The starting design was a 90-residue helical minibinder, modelled against a CopY family transcriptional regulator from Actinomycetes.

Target sequence: MTVDEDGVRDVPMTDAKDERRPAGELEASVMAVLWAAGAPRTPGQVQRSLGAELARTTVTTILTRLHDKGVVERSRQGRGYAYYPVQDAHGLTARRMHSELDRDTDRETVLARFVAQLSPQDERVLRDLLEPGER

Starting binder: SDEGLTPNQKFVKEVMEQELDLIFYESEGNPERQKYVEELRDGLEKGDADKMYEALEKANLSKLDAEDLEKLMYFFFEAPDADFEAYLLQ

Modelled complex:
């Protein structure tokens, strides 16, 4: 995937006063730091890259939310986590689908409705993927 | 355990666990602080607010870390239905 530094443009650039930020602006900044890093980063490392104004707790909160959304992955580093972007757009999409499923308390009904809406082609693809070891 | 926690409490608990793990790691060389950070983590797992407040007082954390943890503990114990993320990011 070829992505410039802004990758995903969630943040309006021109409308906010310096004292007000859209909900997605911090998430975009965190994603930019992670993409620029090229290696997994802890919340402390991300905080230092974003500047001293942001509390570490704020950065940890954003990273946890991004992980819940499937936008980043994480790996154990000591007792904590280091975060990195999902490596491709397909992986990002798959993570977001999983996150929506996790949000609903009746996942069985959601899955049934999702399957019922599949095109015949997508149904066949899904069926083939769920069968073990066959070509 | 997470049984009986609201969605906000589950989210706050995960954030707090990560903050405690970071503070523990950063406290290498300070075994007394690490001891009380472990007590904070144990209190969080058990949902024991009194234990957590006692351990927080004894851990002698930096002002920033203590303020962050007090805020997280408030949203976990005192305001379980509030939206911590919305509060923090406004």
């Amino acid at each position: 995937m070829t992505v410039d530094e802004d990758g995903v443009r969630d943040v309006p650039m021109t409308d906010a006063k310096d004292e007000r930020r859209p909900a997605g602006e911090l998430e975009a900044s965190v994603m930019a730091v992670l993409w620029a890093a090229g290696a997994p980063r802890t919340p402390g490392q991300v905080q230092r890259s974003l500047g001293a104004e942001l509390a570490r707790t704020t950065v940890t909160t954003i990273l946890t939310r991004l992980h819940d959304k499937g936008v980043v992955e994480r790996s154990r580093q000591g007792r904590g986590y280091a975060y990195y972007p999902v490596q491709d757009a397909h992986g990002l999409t798959a993570r977001r689908m999983h996150s929506e499923l996790d949000r609903d308390t009746d996942r069985e009904t959601v899955l049934a409705r999702f399957v019922a809406q599949l095109s015949p082609q997508d149904e066949r693809v899904l069926r083939d993927l769920l069968e073990p070891g066959e070509r | 355990s997470d049984e009986g926690l609201t969605p906000n409490q589950k989210f706050v608990k995960e954030v707090m666990e990560q903050e405690l793990d970071l503070i523990f790691y950063e406290s290498e060389g300070n075994p007394e602080r690490q001891k009380y950070v472990e007590e904070l983590r144990d209190g969080l797992e058990k949902g024991d607010a009194d234990k957590m407040y006692e351990a927080l007082e004894k851990a002698n954390l930096s002002k920033l870390d203590a303020e962050d943890l007090e805020k997280l503990m408030y949203f976990f114990f005192e305001a379980p239905d509030a939206d911590f993320e919305a509060y923090l990011l406004q």

The binder's first helix supplied most of the interface. Its F11 lay against target T61, T64 and R65, while its Q18 and E19 hydrogen-bonded to the same threonine-rich helix. Acidic binder residues paired with target R56 and with R79 in a loop, and binder L88 and L89 covered target T58, T61 and I62.

Every structure and binding outcome here is a prediction, with no experimental measurement behind it. Each candidate was made from the current lead, initially the starting design.

## Candidate 1: Q18->E

The Q18->E swap did essentially nothing to predicted binding. Binder Q18 had hydrogen-bonded to target T64 and Y83. Glutamate lost those bonds but stayed against target T60 and Y81, reached P43 and bonded to the Y81 backbone, while binder D21 gained a salt bridge to target R76. The gains may have offset the losses, and the lead was unchanged.

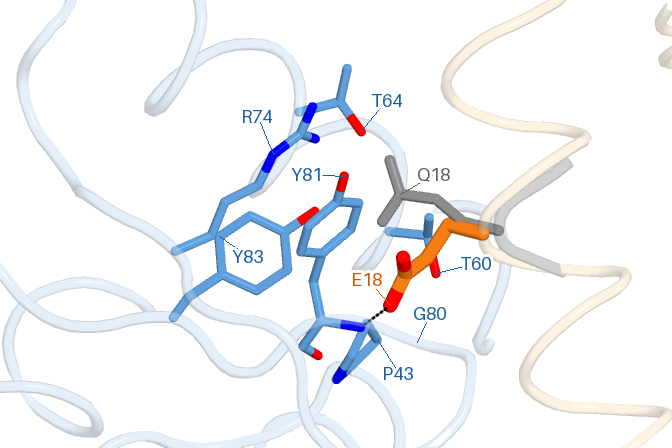
Q18->E near target T60, T64, Y81 and Y83, with the old side chain gray, the new one orange and target residues blue. These views use one predicted model apiece and draw its polar contacts as dashes; the text counts only contacts that most of the models share.

## Candidate 2: D21->Q and E38->D

Pairing D21->Q with E38->D had no real effect on modelled binding. Binder Q21 still touched target R79 and added a hydrogen bond to its backbone. The shorter D38 lost the salt bridge to that arginine, but binder E28 formed one instead, suggesting that R79 can take different acidic partners. Neither swap was kept.

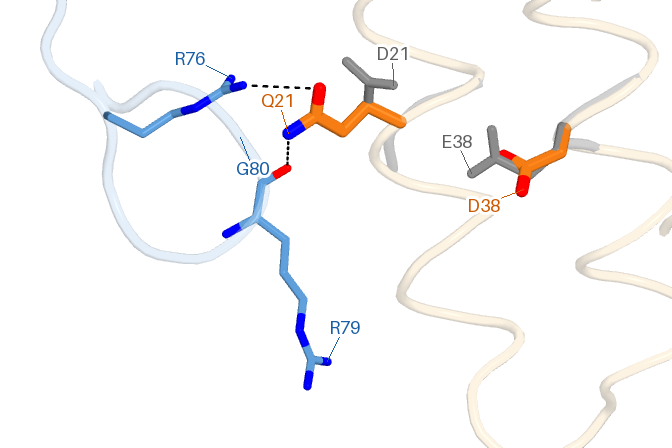
D21->Q and E38->D near target R76, R79 and G80, with the old binder laid onto the new pose.

## Candidate 3: K46->S

The binder with K46->S was predicted to be comparable to the current lead. Neither lysine nor serine at this second-helix position made lasting contact with the target, which probably explains the indifference. K46 stayed.

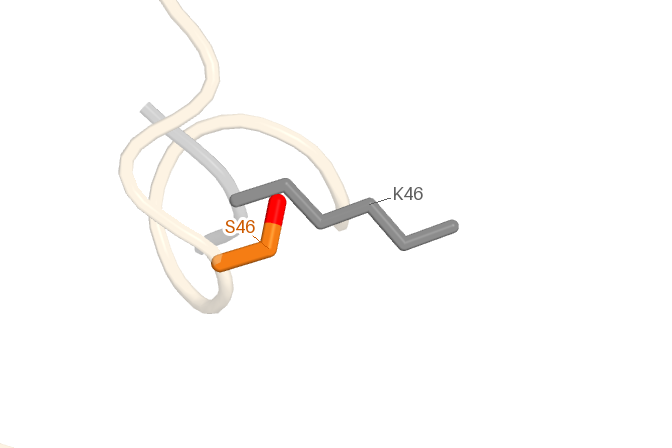
K46->S, with no target residue close enough to draw.

## Candidate 4: F11->V and L89->F

The combination of F11->V and L89->F was computed to lower affinity, and it could not be placed reliably on the target. Valine offers less surface than the ring that had covered target T61, T64 and R65, while phenylalanine in the fifth helix adds bulk where leucine had met target I62. Either could have been responsible.

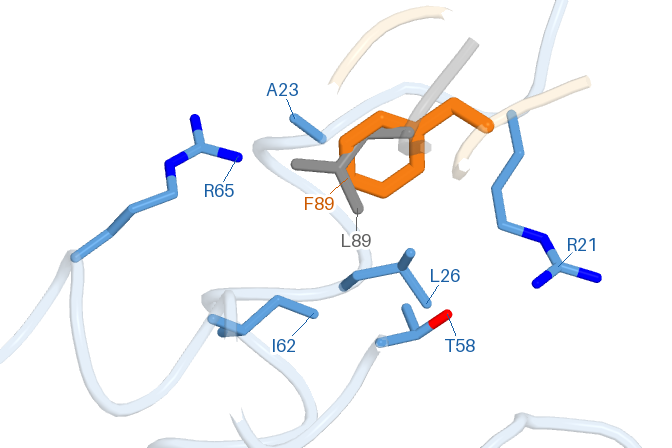
L89->F near target T58, I62 and R65.

## Candidate 5: Q18->G

With Q18->G, the design was expected to bind more poorly than the current lead, and its pose was uncertain. Glycine has no side chain to rest on target T60 and Y81 or bond to T64 and Y83, and it tends to loosen helices. Since glutamate had been tolerated, reach and helix stability may matter more than the exact hydrogen bonds.

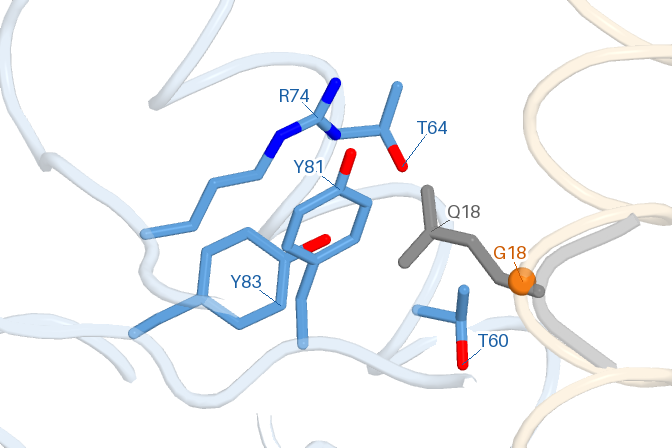
Q18->G near target T60, T64, Y81 and Y83.

## Candidate 6: F11->H

In the modelled complex, F11->H was a strongly affinity-reducing change that left no dependable pose. Histidine keeps a ring but is smaller and more polar. This single swap suggests that the patch formed by target T61, T64 and R65 prefers a nonpolar partner, plausibly because of the threonine methyl groups and the arginine's hydrocarbon stem.

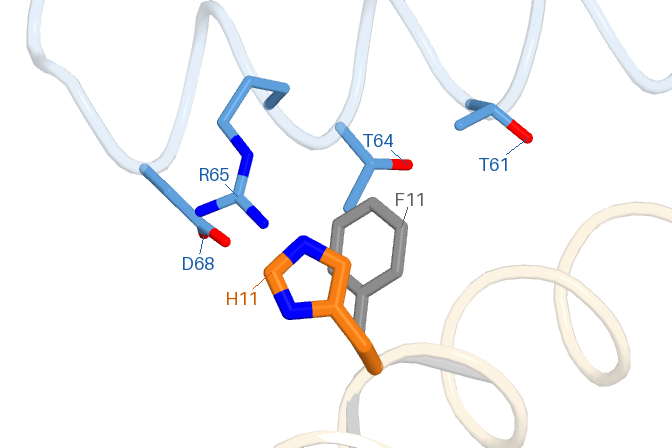
F11->H laid onto the earlier pose, near target T61, T64 and R65.

## Candidate 7: F11->Y and D21->Y

Together, F11->Y and D21->Y greatly reduced predicted binding, and no clear arrangement emerged. Tyrosine at binder position 11 may push a hydroxyl into the snug contact with target T61, T64 and R65. At position 21 it replaces a small acid beside target R79 with a large ring. The two effects could not be separated.

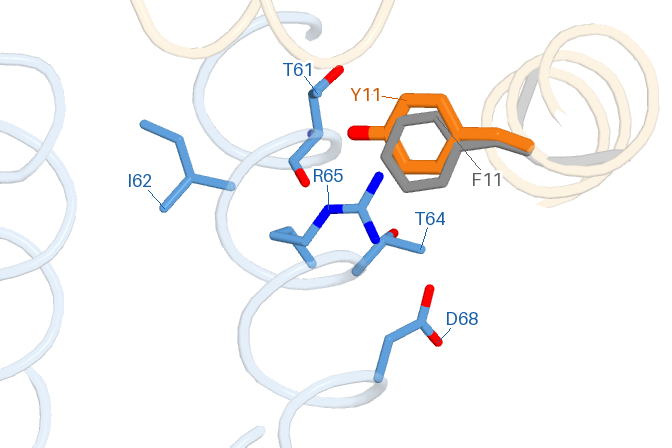
F11->Y laid onto the earlier pose, near target T61, I62, T64 and R65.

## Candidate 8: E26->Y

Against this target, E26->Y was predicted to be unfavorable. Binder E26, on the first helix, had formed a salt bridge with target R56, which a neutral tyrosine cannot reproduce. The new placement was unreliable, but losing that charge pair is a reasonable explanation.

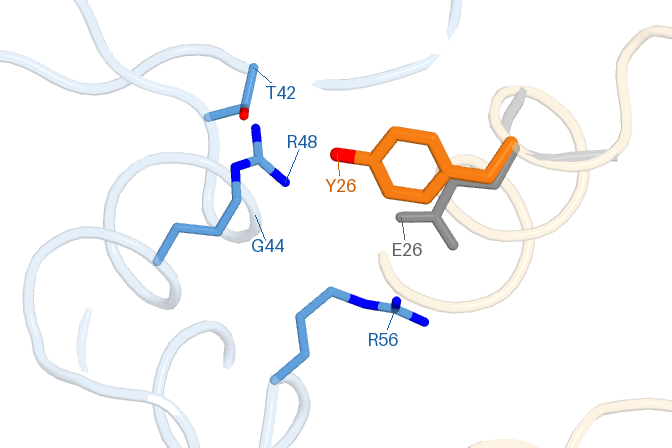
E26->Y near target G44, R48 and R56.

## Candidate 9: V15->E and E19->Q

The binder carrying V15->E and E19->Q was modelled as far weaker than the current lead, with no settled pose. Binder V15 had only grazed target T57, T60, T61 and T64, so glutamate there might bury a charge without a partner. Glutamine at position 19 can still hydrogen-bond, but lacks the charge that had paired with target R56.

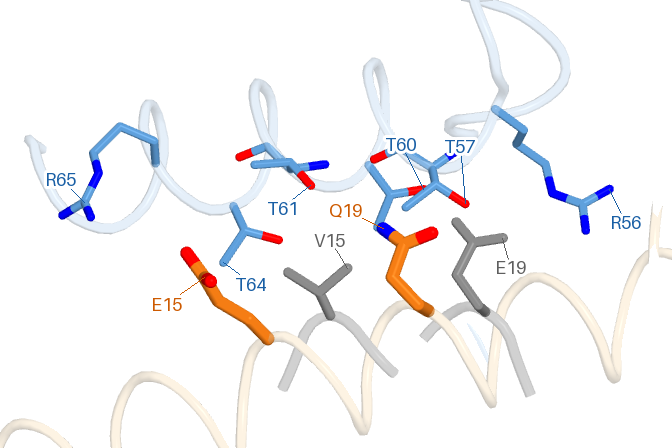
V15->E and E19->Q laid onto the earlier pose, near target R56, T57, T60, T61 and T64.

## Candidate 10: E19->S

The prediction classed E19->S as affinity-lowering. Binder E19 had formed a salt bridge with target R56, leaned on T57 and hydrogen-bonded to T60. Serine is uncharged and probably too short to span these residues, although the model was too uncertain to show its contacts.

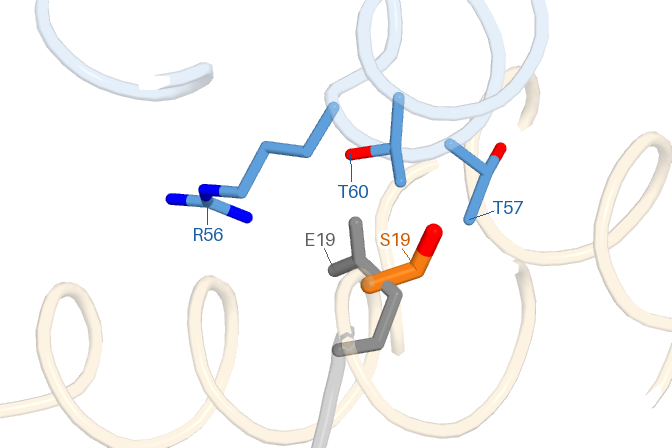
E19->S near target R56, T57 and T60.

## Candidate 11: E19->L and F24->Y

With E19->L and F24->Y, the design was predicted to be a poorer binder than the current lead, and its position was unresolved. Leucine offers bulk but neither a charge for target R56 nor a hydrogen bond for T60, which fits the serine result. The hydroxyl added to binder F24, a neighbor of target R79, may also have contributed.

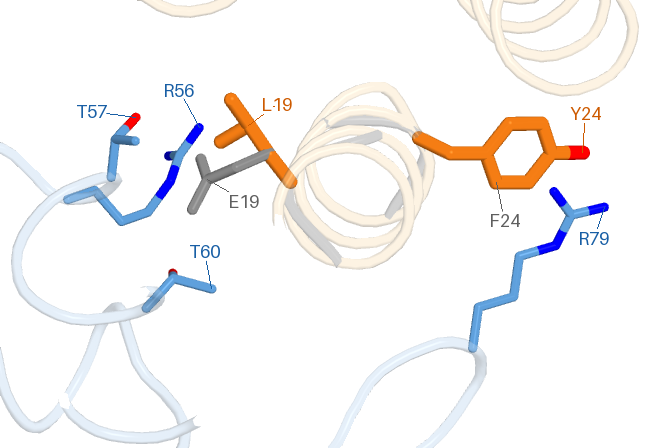
E19->L and F24->Y laid onto the earlier pose, near target R56, T57, T60 and R79.

## Candidate 12: Q18->G and E85->L

For the complex, Q18->G with E85->L meant a large drop in computed affinity, with no trustworthy pose. Glycine again removed the side chain that had reached target Y81 and Y83, while leucine removed the fifth-helix acid paired with target R65. The drop exceeded that for Q18->G alone, suggesting that binder E85 contributes too.

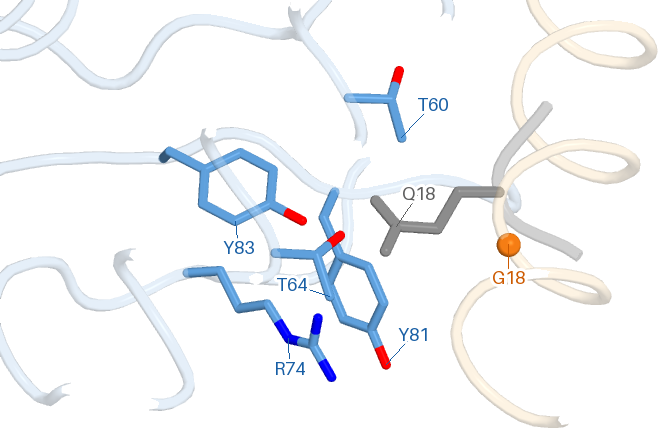
Q18->G laid onto the earlier pose, near target T60, T64, Y81 and Y83.

## Candidate 13: D68->F

The binder swap D68->F sharply reduced predicted binding relative to the current lead. This fourth-helix aspartate had sat against target T57 and hydrogen-bonded to it. Phenylalanine cannot make that bond and may be too large for the space, though no reliable pose was available to confirm a clash.

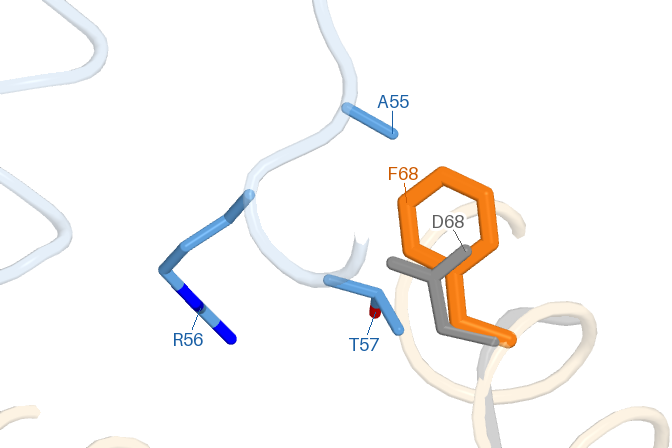
Binder D68->F laid onto the earlier pose, near target A55, R56 and T57.

## Candidate 14: K71->L

The K71->L swap came out as favorable for predicted binding. Neither residue at this fourth-helix position touched the target consistently, so the contacts do not explain the gain. Leucine might help the binder's own helices fit together. The swap was carried forward into the current lead.

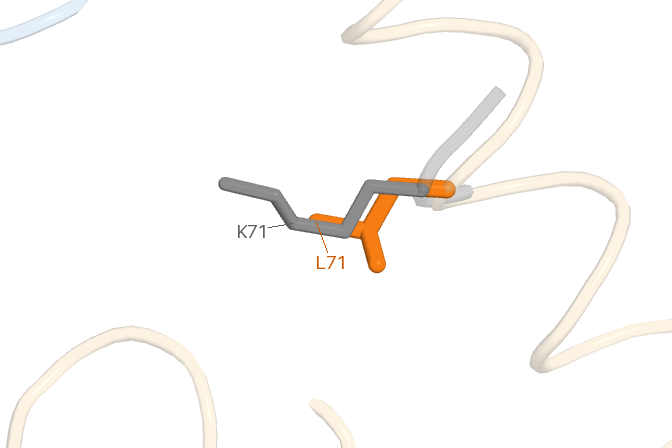
K71->L, with no target residue close enough to draw.

## Candidate 15: E14->K and L89->Q

The binder with E14->K and L89->Q was predicted to be much weaker than the current lead and had no convincing placement. Binder E14 had touched target T64 and paired with R74, while lying near target D68. Lysine could suit that aspartate but would be expected to repel the arginine. Glutamine at binder position 89 also put a polar group where leucine had met target I62, so either swap could have hurt.

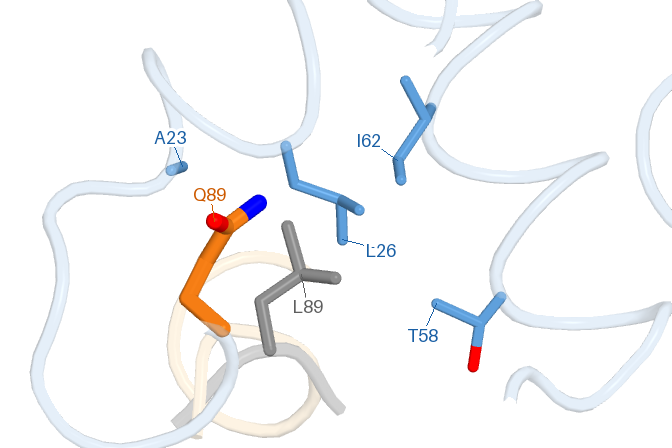
L89->Q laid onto the earlier pose, near target L26, T58 and I62.

## Candidate 16: L88->V

The L88->V variant was computed to be affinity-lowering. In the current lead, binder L88 stretched from the fifth helix across target T57, T58 and T61, whereas valine reached only T58. Binder E14 no longer sat near the like-charged target D68, but that apparently did not compensate. Both side chains are hydrophobic, so leucine's extra length probably matters.

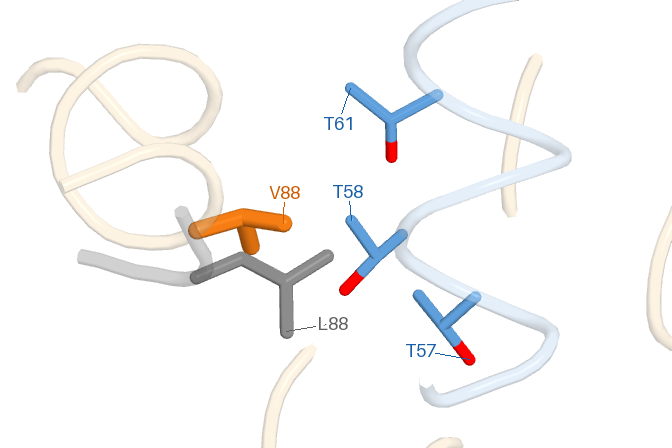
L88->V near target T57, T58 and T61.

## Candidate 17: F11->R and E19->Y

With F11->R and E19->Y, the design was expected to bind far more poorly than the current lead, and its pose was doubtful. Arginine brought a positive charge to the position facing target R65, while tyrosine removed the acid that had engaged target R56 and T60. Both are plausible liabilities, given the earlier single swaps at these positions.

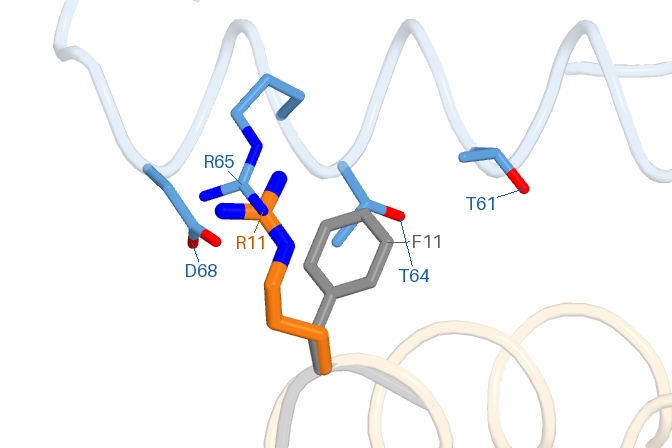
F11->R laid onto the earlier pose, near target T61, T64, R65 and D68.

## Candidate 18: R41->F and L64->E

In the modelled complex, R41->F with L64->E was a strongly affinity-enhancing change. Binder R41, on the second helix, had made no stable target contact, but phenylalanine settled against target R79. Binder F24 left that arginine, D21 gained a hydrogen bond to its backbone, and V15 closed onto target T60.

An aromatic face can lie against arginine, and removing a nearby positive charge may also have helped. Binder position 64, on the fourth helix, had no persistent target contact before or after, though added negative charge could suit this arginine-rich site. Neither swap was tried alone, and both joined the current lead.

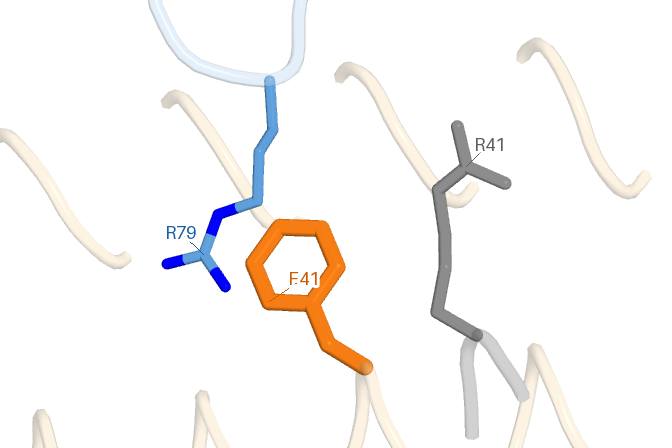
R41->F beside target R79.

## Candidate 19: F11->E and L88->K

The F11->E and L88->K pair cut predicted binding steeply, leaving no well-defined pose. Binder F11 had covered target T61, T64 and R65, and binder L88 had covered T57 and T61. Both swaps put charges at nonpolar contacts, where the cost of shedding water may have outweighed any attraction between glutamate and target R65.

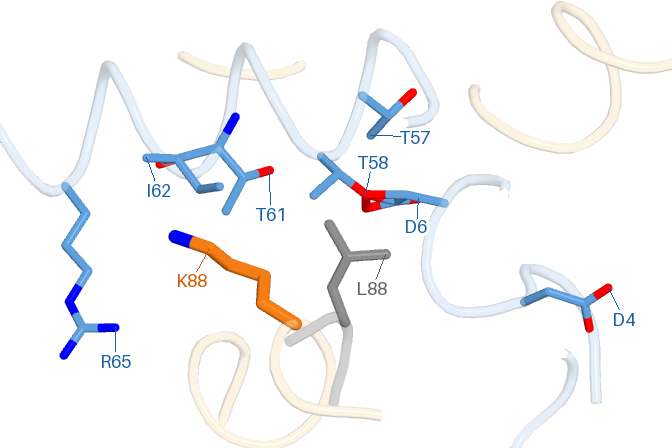
L88->K laid onto the earlier pose, near target T57, T58 and T61.

## The resulting design

The best design overall was candidate 18, carrying R41->F, L64->E and K71->L. Its predicted binding was far better than the start's, and its interface was modelled with confidence.

Final binder: SDEGLTPNQKFVKEVMEQELDLIFYESEGNPERQKYVEELFDGLEKGDADKMYEALEKANLSKEDAEDLELLMYFFFEAPDADFEAYLLQ

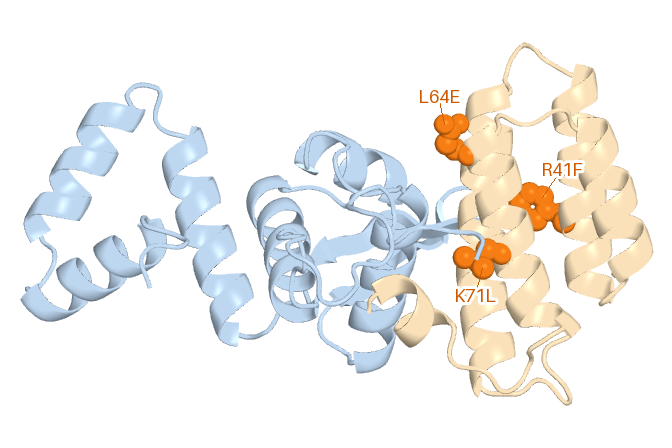
The whole final complex, with the target pale blue, the binder pale orange and the side chains that differ from the start as orange spheres.

## What this target wants

The predictions favor nonpolar cover for the target's threonine-rich helix: phenylalanine at binder position 11, a small hydrophobic residue such as valine at 15, and leucines at 88 and 89. Single swaps support F11 and L88, while the case for V15 and L89 rests on contacts and paired swaps.

Around that patch, they favor acids, with binder E19, E26 and D65 facing target R56, binder E14 facing R74, and binder E85 facing R65. Binder D68 offers a compact hydrogen-bonding group to target T57, and position 18 suits a long polar side chain, either glutamine or glutamate. The target's R79 loop appears more accommodating, and the best model met it with binder D21, E38 and an aromatic F41. Away from direct contact, L71 was favored, as was E64 in company with F41.

The predictions argue against polar or charged replacements for binder F11, glycine at 18, loss of the acid at 19 or 26, a bulky ring at 68, and a shorter side chain at 88.